A tyrosine on the first helix of a DUF86 domain-containing protein from Propionibacteriales marks one end of the site studied here, and three side chains of the starting antibody Fv gather around its ring. Every structure and outcome below reflects a prediction model's view of the interface, and none comes from the laboratory.

Target: MRRPEYLYVHEMRAAAARIVDIVGASDLQEPERERDRVDALLWNYTVLGEAAASLSQEFREQHAGIVWRRPIGLRNRIVHGYWSIDTEILIVTAKNDLPGLLEQLDELLICLEQDP

Starting antibody: VH: EVQLVESGAEVKKPGASVKVSCKASGYTFTRYLIHWVRQAPGQRLEWMGWIIPNLGLTKYSQKFQDRVTITRDTSASTAYMELSSLRSEDTAIYYCAREPYYDDDDDNGSAASYLDYWGQGTLVTVSS VL: QSALTQPASVSGSPGQSITISCTGTSSNIGYHDYVSWFQQHPGKAPKLMLYDVSKRPSGVSSRFSGSKSGNTASLTISGLQAEDEADYYCSSKENIFTFVFGGGTKLTVL

Antibody residues carry HC or LC for the heavy or light chain, and unprefixed residues belong to the target. Numbering runs sequentially along each chain. The parent sequence is always the best design so far.

## Mutant 1: HC Y101P and LC I96L

HC Y101, in CDR-H3, rests against H80, while LC I96, in CDR-L3, touches Y8 and A51. Against the parent sequence, the predicted outcome is a gain in binding, and both swaps are carried forward.

The proline keeps the H80 contact, and neighboring HC Y102 gains hydrogen bonds to E50 and R75. The leucine meets E11, E50 and A51. A stiffer loop or a better-fitting branched side chain could be responsible.

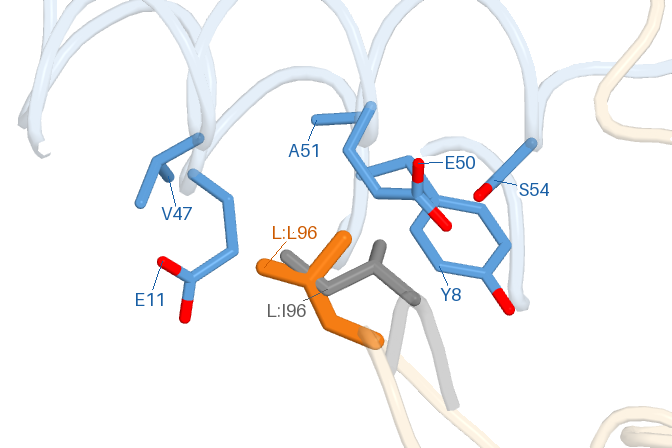
LC I96L is shown with the old side chain gray, the new one orange, and target residues including Y8, E11, E50 and A51 blue. In every panel, a dashed line is a polar contact in that particular model; the description keeps to bonds found in a majority of the models.

## Mutant 2: HC L55D and LC Y31H

HC L55, in CDR-H2, leans on I78. LC Y31, in CDR-L1, covers P4, E5, Y8, L55 and S56 and hydrogen-bonds to the S56 backbone. Predicted affinity sinks far below that of the parent sequence, which stands.

The mutant cannot be placed reliably on the target. A charge beside nonpolar I78 is a plausible cause, but the histidine may contribute.

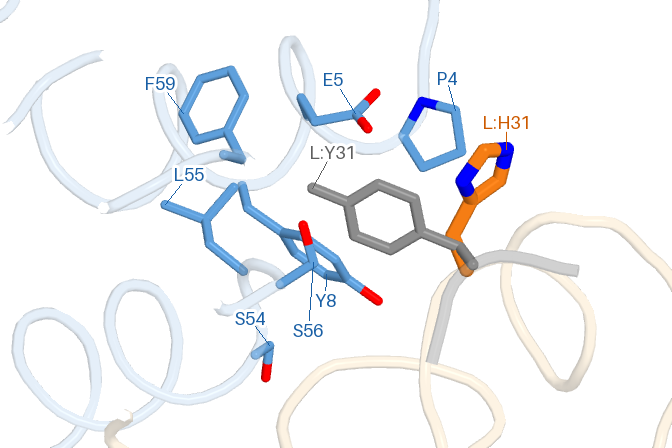
LC Y31H is shown with target P4, E5, Y8, L55 and S56.

## Mutant 3: LC Y34Q

LC Y34, in CDR-L1, hydrogen-bonds to the backbone of A53. After the swap, the antibody is expected to bind more tightly, and this becomes the parent sequence.

The glutamine holds no consistent contact here, but LC H32 and LC K93 settle against S54, and LC L96 against Y8. Removing the bulky ring may let these neighbors sit closer.

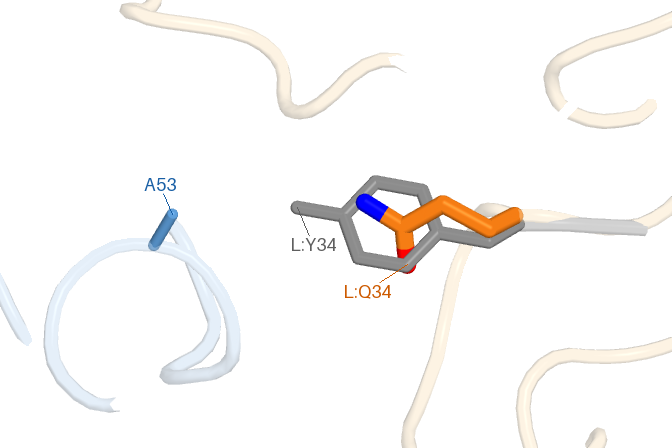
LC Y34Q is shown beside target A53.

## Mutant 4: HC L57F and LC Y31V

HC L57, in CDR-H2, touches W43, and LC Y31 still reaches from P4, E5 and Y8 across to L55 and S56. Together the swaps make the modelled antibody bind better, and both are kept.

The phenylalanine covers L42 as well as W43, a nonpolar patch suited to an aromatic ring. The valine retains P4, E5 and Y8, while LC D33 takes up S56 and LC H32 bonds to the S54 backbone. LC K93 loses its hydrogen bond to S54. Either swap could supply the gain.

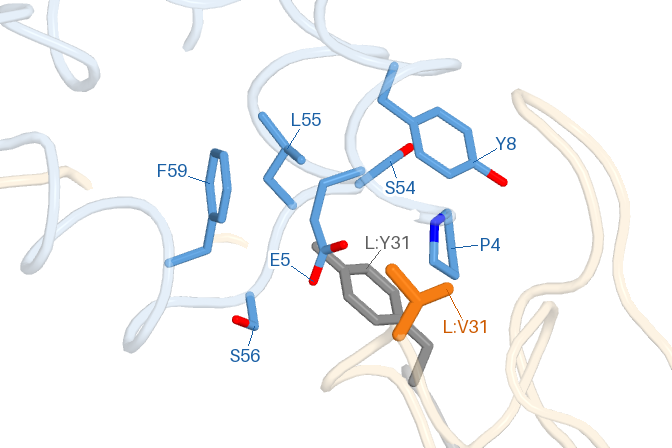
LC Y31V is shown with target P4, E5, Y8, S54 and S56.

## Mutant 5: HC D105S

HC D105, in CDR-H3, only grazes R69. The computed outcome is a wash, and the parent sequence stays.

The serine makes no lasting contact, and HC D107 forms a salt bridge with R69, perhaps standing in for the missing acid.

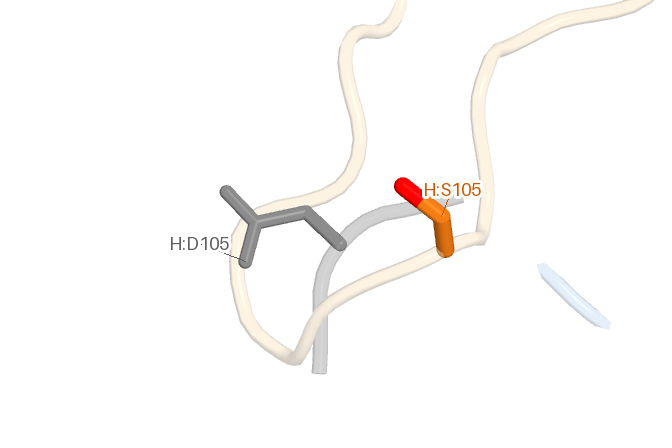
HC D105S is shown with the old antibody laid onto the new pose and no target residue near enough to draw.

## Mutant 6: HC T30I

HC T30, in CDR-H1, brushes V79 and H80. Predicted affinity stays level, so the swap is not kept.

The isoleucine remains just as peripheral, probably too distant to bury its added nonpolar surface.

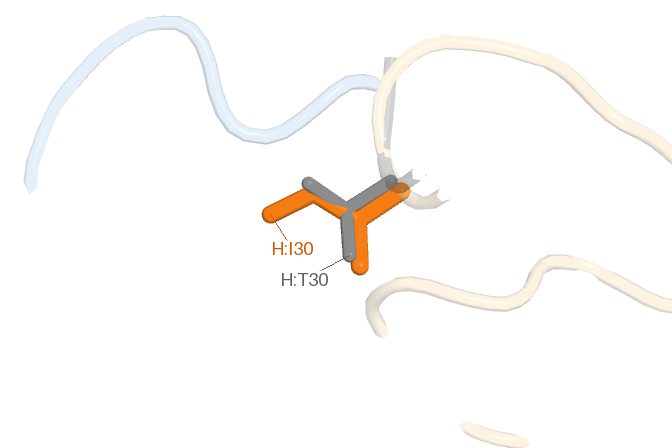
HC T30I is shown with no target residue in drawing range.

## Mutant 7: HC P101S and LC S26Q

HC P101 now lies against H80 and Y82, and LC S26, in CDR-L1, skims P4. After both swaps, the antibody is expected to bind as before, and neither is retained.

The serine keeps only H80, and the glutamine rests on P4. HC Y102 lets go of E50, A53 and R75, while the HC S110 backbone bonds to N76. These changes may offset one another.

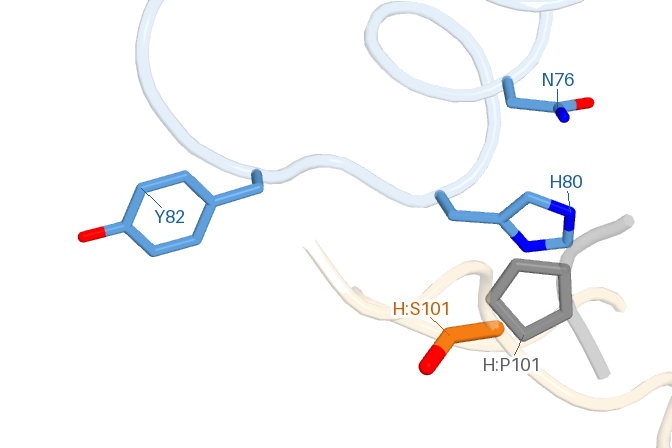
HC P101S is shown with target N76, H80 and Y82.

## Mutant 8: HC P100L

HC P100, in CDR-H3, has only a glancing contact with H80. The swap makes no appreciable difference to predicted binding and is set aside.

The leucine finds no stable partner, suggesting that this side chain contributes little to recognition.

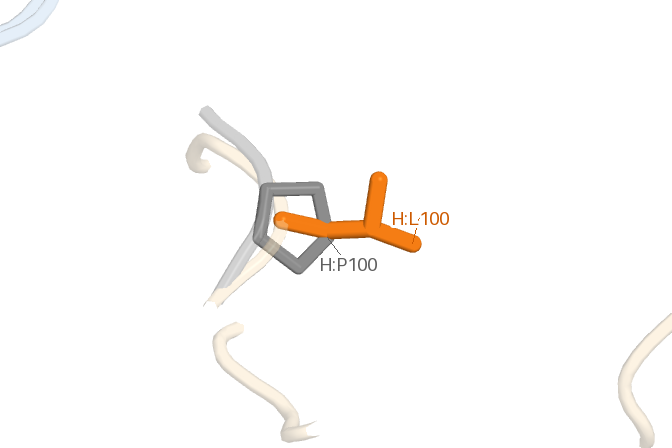
HC P100L is shown with no target residue close enough to appear.

## Mutant 9: HC L55E

HC L55, still against I78, is now changed alone. Relative to the parent sequence, the predicted outcome is a loss, and the leucine stays.

The glutamate scarcely reaches L42 and I78. A carboxylate is costly to strip of water and probably gains little from these hydrocarbon neighbors, a reading that also fits the aspartate in mutant 2.

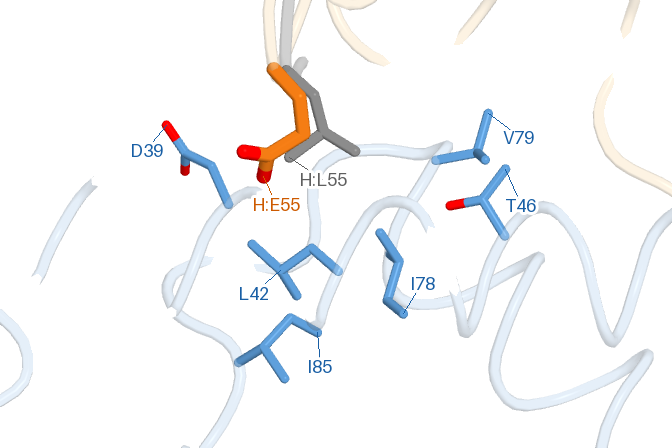
HC L55E is shown with target D39, L42, I78 and V79.

## Mutant 10: HC G109S

HC G109, in CDR-H3, hydrogen-bonds to R60 through its backbone. Computed affinity remains about that of the parent sequence, which is retained.

The serine preserves this bond, which needs no side chain, and adds a contact with R69 that apparently matters little.

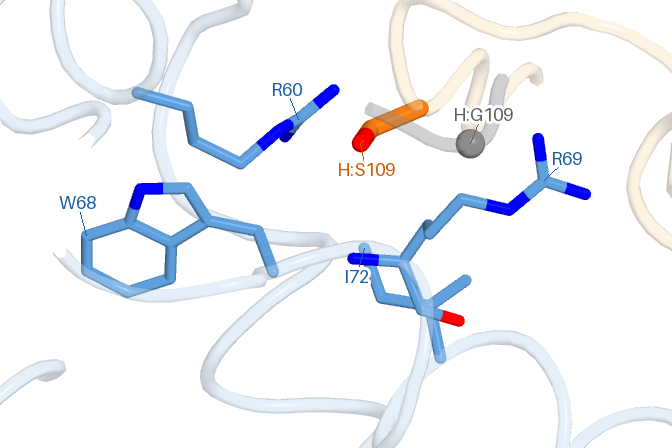
HC G109S is shown with target R60, W68, R69 and I72.

## Mutant 11: LC K93R

LC K93, in CDR-L3, forms a salt bridge with E50 and touches S54. After the swap, the antibody is predicted to bind much as before, so the lysine remains.

Arginine reproduces both contacts, suggesting that either positive side chain can serve E50.

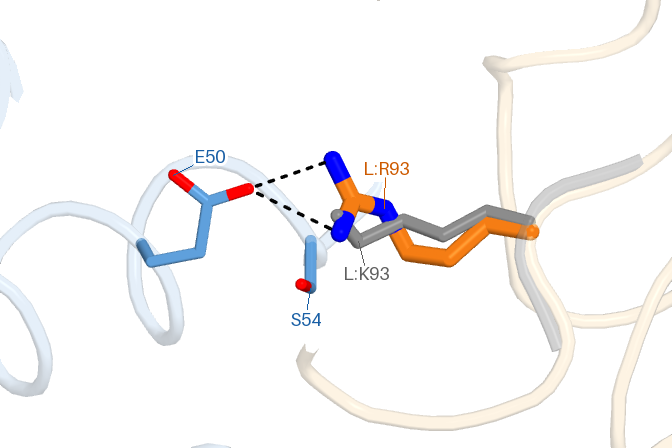
LC K93R is shown with target E50 and S54.

## Mutant 12: HC D107Q

In the parent sequence, HC D107 of CDR-H3 makes only faint contact with R69. The swap leaves modelled binding essentially unchanged and is not adopted.

The glutamine is equally marginal, so a negative charge here seems dispensable.

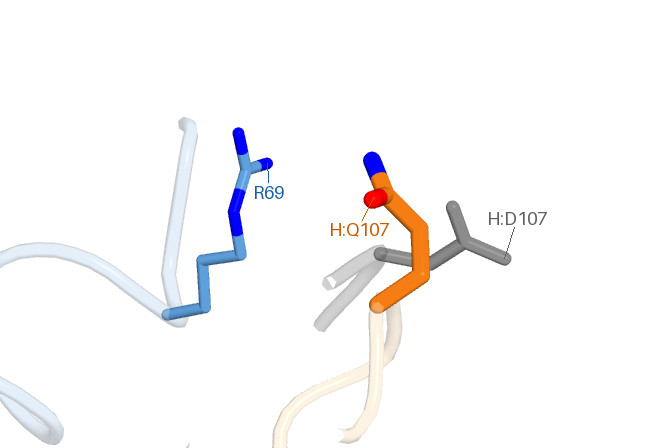
HC D107Q is shown near target R69.

## Mutant 13: LC H32Y

LC H32, in CDR-L1, nestles against Y8 and S54, hydrogen-bonding to the former and to the backbone of the latter. The predicted outcome is a large loss, and the parent sequence stands.

The tyrosine still touches both residues and bonds to Y8, but the S54 backbone bond disappears, as does the contact of LC F97 with T46. Histidine's compact ring, with two nitrogens, probably bridges these partners in a way the longer phenol cannot.

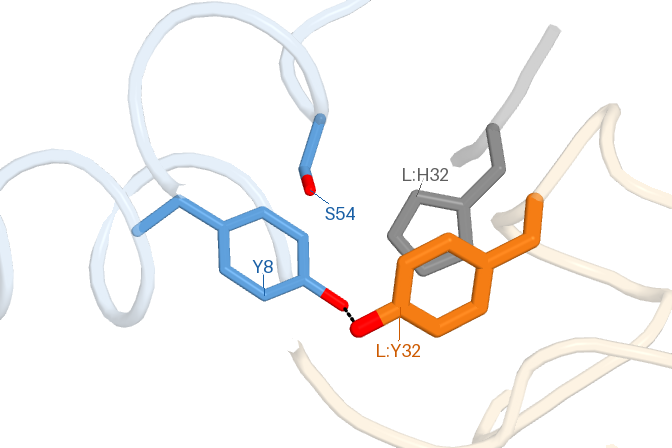
LC H32Y is shown with target Y8 and S54.

## Mutant 14: HC S110I

HC S110, in CDR-H3, has no persistent contact in the parent sequence. The mutant's predicted affinity holds level, and the serine stays.

The isoleucine reaches R60, but HC G109 loses its backbone bond to that residue, possibly an even trade.

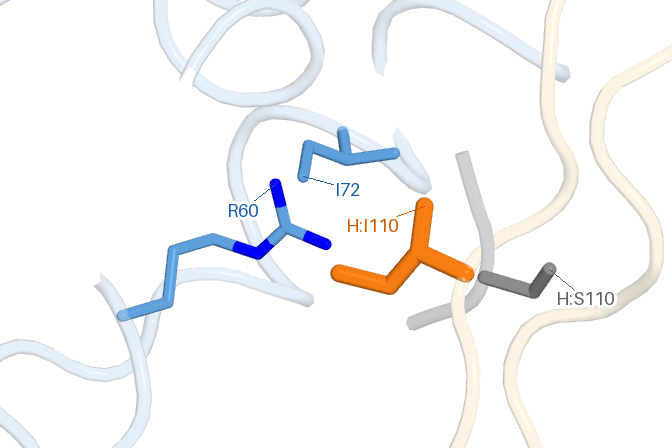
HC S110I is shown with target R60 and I72.

## Mutant 15: HC Y32D

HC Y32, in CDR-H1, lies at the fringe of H80. After the swap, the antibody is expected to bind more tightly, and the aspartate is carried forward.

It hardly engages H80 either. Elsewhere, HC L33 meets V79, the HC S110 backbone bonds to N76, and LC K93 bonds to S54, while HC Y102 releases E50, A53 and R75. The benefit may be indirect, but the contacts do not clearly explain it.

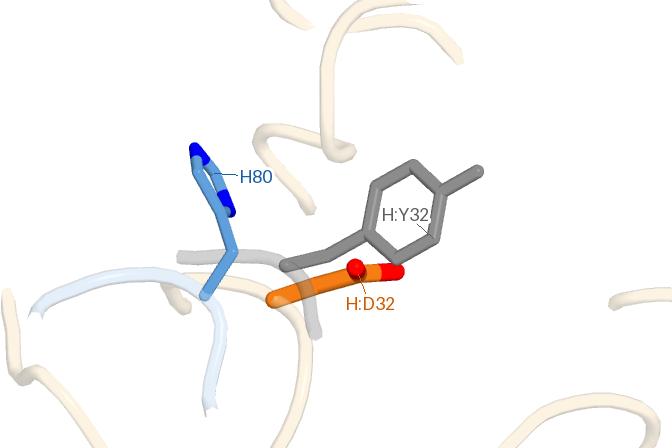
HC Y32D is shown near target H80.

## Mutant 16: HC Y102K and LC L96I

HC Y102 now rests on N76, and LC L96 touches Y8, E11, E50 and A51. With these swaps the modelled antibody binds no differently, and neither is kept.

The lysine touches N76 and R75, bringing two positive charges close, and the isoleucine gives up E11. A new bond from the HC D103 backbone to Y82 may compensate.

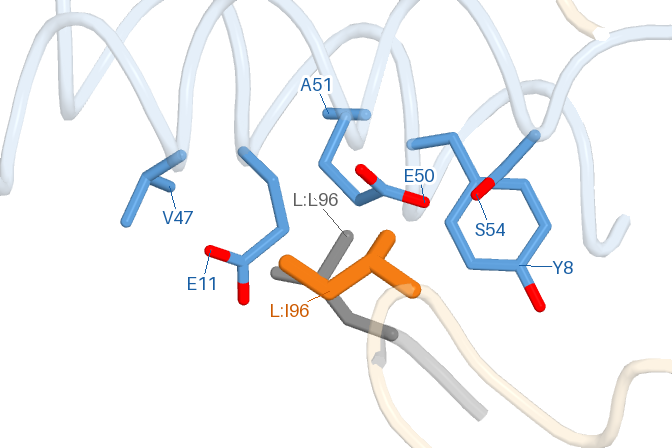
LC L96I is shown with target Y8, E11, E50 and A51.

## What the target asks of a binder

The best design is mutant 15, predicted to bind far better than the starting antibody, with a confidently modelled interface. It carries HC Y32D, HC L57F, HC Y101P, LC Y31V, LC Y34Q and LC I96L.

Final antibody: VH: EVQLVESGAEVKKPGASVKVSCKASGYTFTRDLIHWVRQAPGQRLEWMGWIIPNLGFTKYSQKFQDRVTITRDTSASTAYMELSSLRSEDTAIYYCAREPPYDDDDDNGSAASYLDYWGQGTLVTVSS VL: QSALTQPASVSGSPGQSITISCTGTSSNIGVHDQVSWFQQHPGKAPKLMLYDVSKRPSGVSSRFSGSKSGNTASLTISGLQAEDEADYYCSSKENLFTFVFGGGTKLTVL

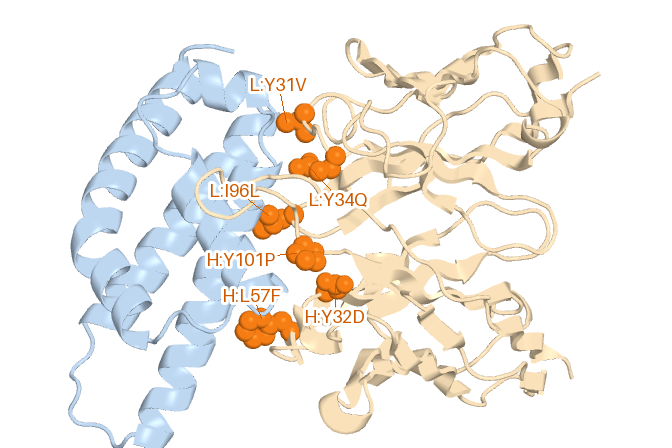
The final complex is shown with the target pale blue, the antibody pale orange, and side chains that differ from the start as orange spheres.

Around Y8, the predictions favor compact side chains. The clearest preference is for histidine at LC 32, bonded to both Y8 and the S54 backbone. Glutamine is preferred to tyrosine at LC 34, and in the final complex it bonds to the A53 backbone. Valine at LC 31 and leucine at LC 96 fit beside Y8, though neither was tested alone. At LC 93, either lysine or arginine pairs with E50.

Across L42, W43, V47, I78 and V79, the favored design presents nonpolar groups: HC I52, HC L55, HC F57 and LC F97. HC P101 covers neighboring H80 and Y82, and aspartate is favored over tyrosine at nearby HC 32.

The predictions argue against an acid at HC 55 and a tyrosine at LC 32. They offer little reward for the swaps tried along the stretch of CDR-H3 that faces R60 and R69.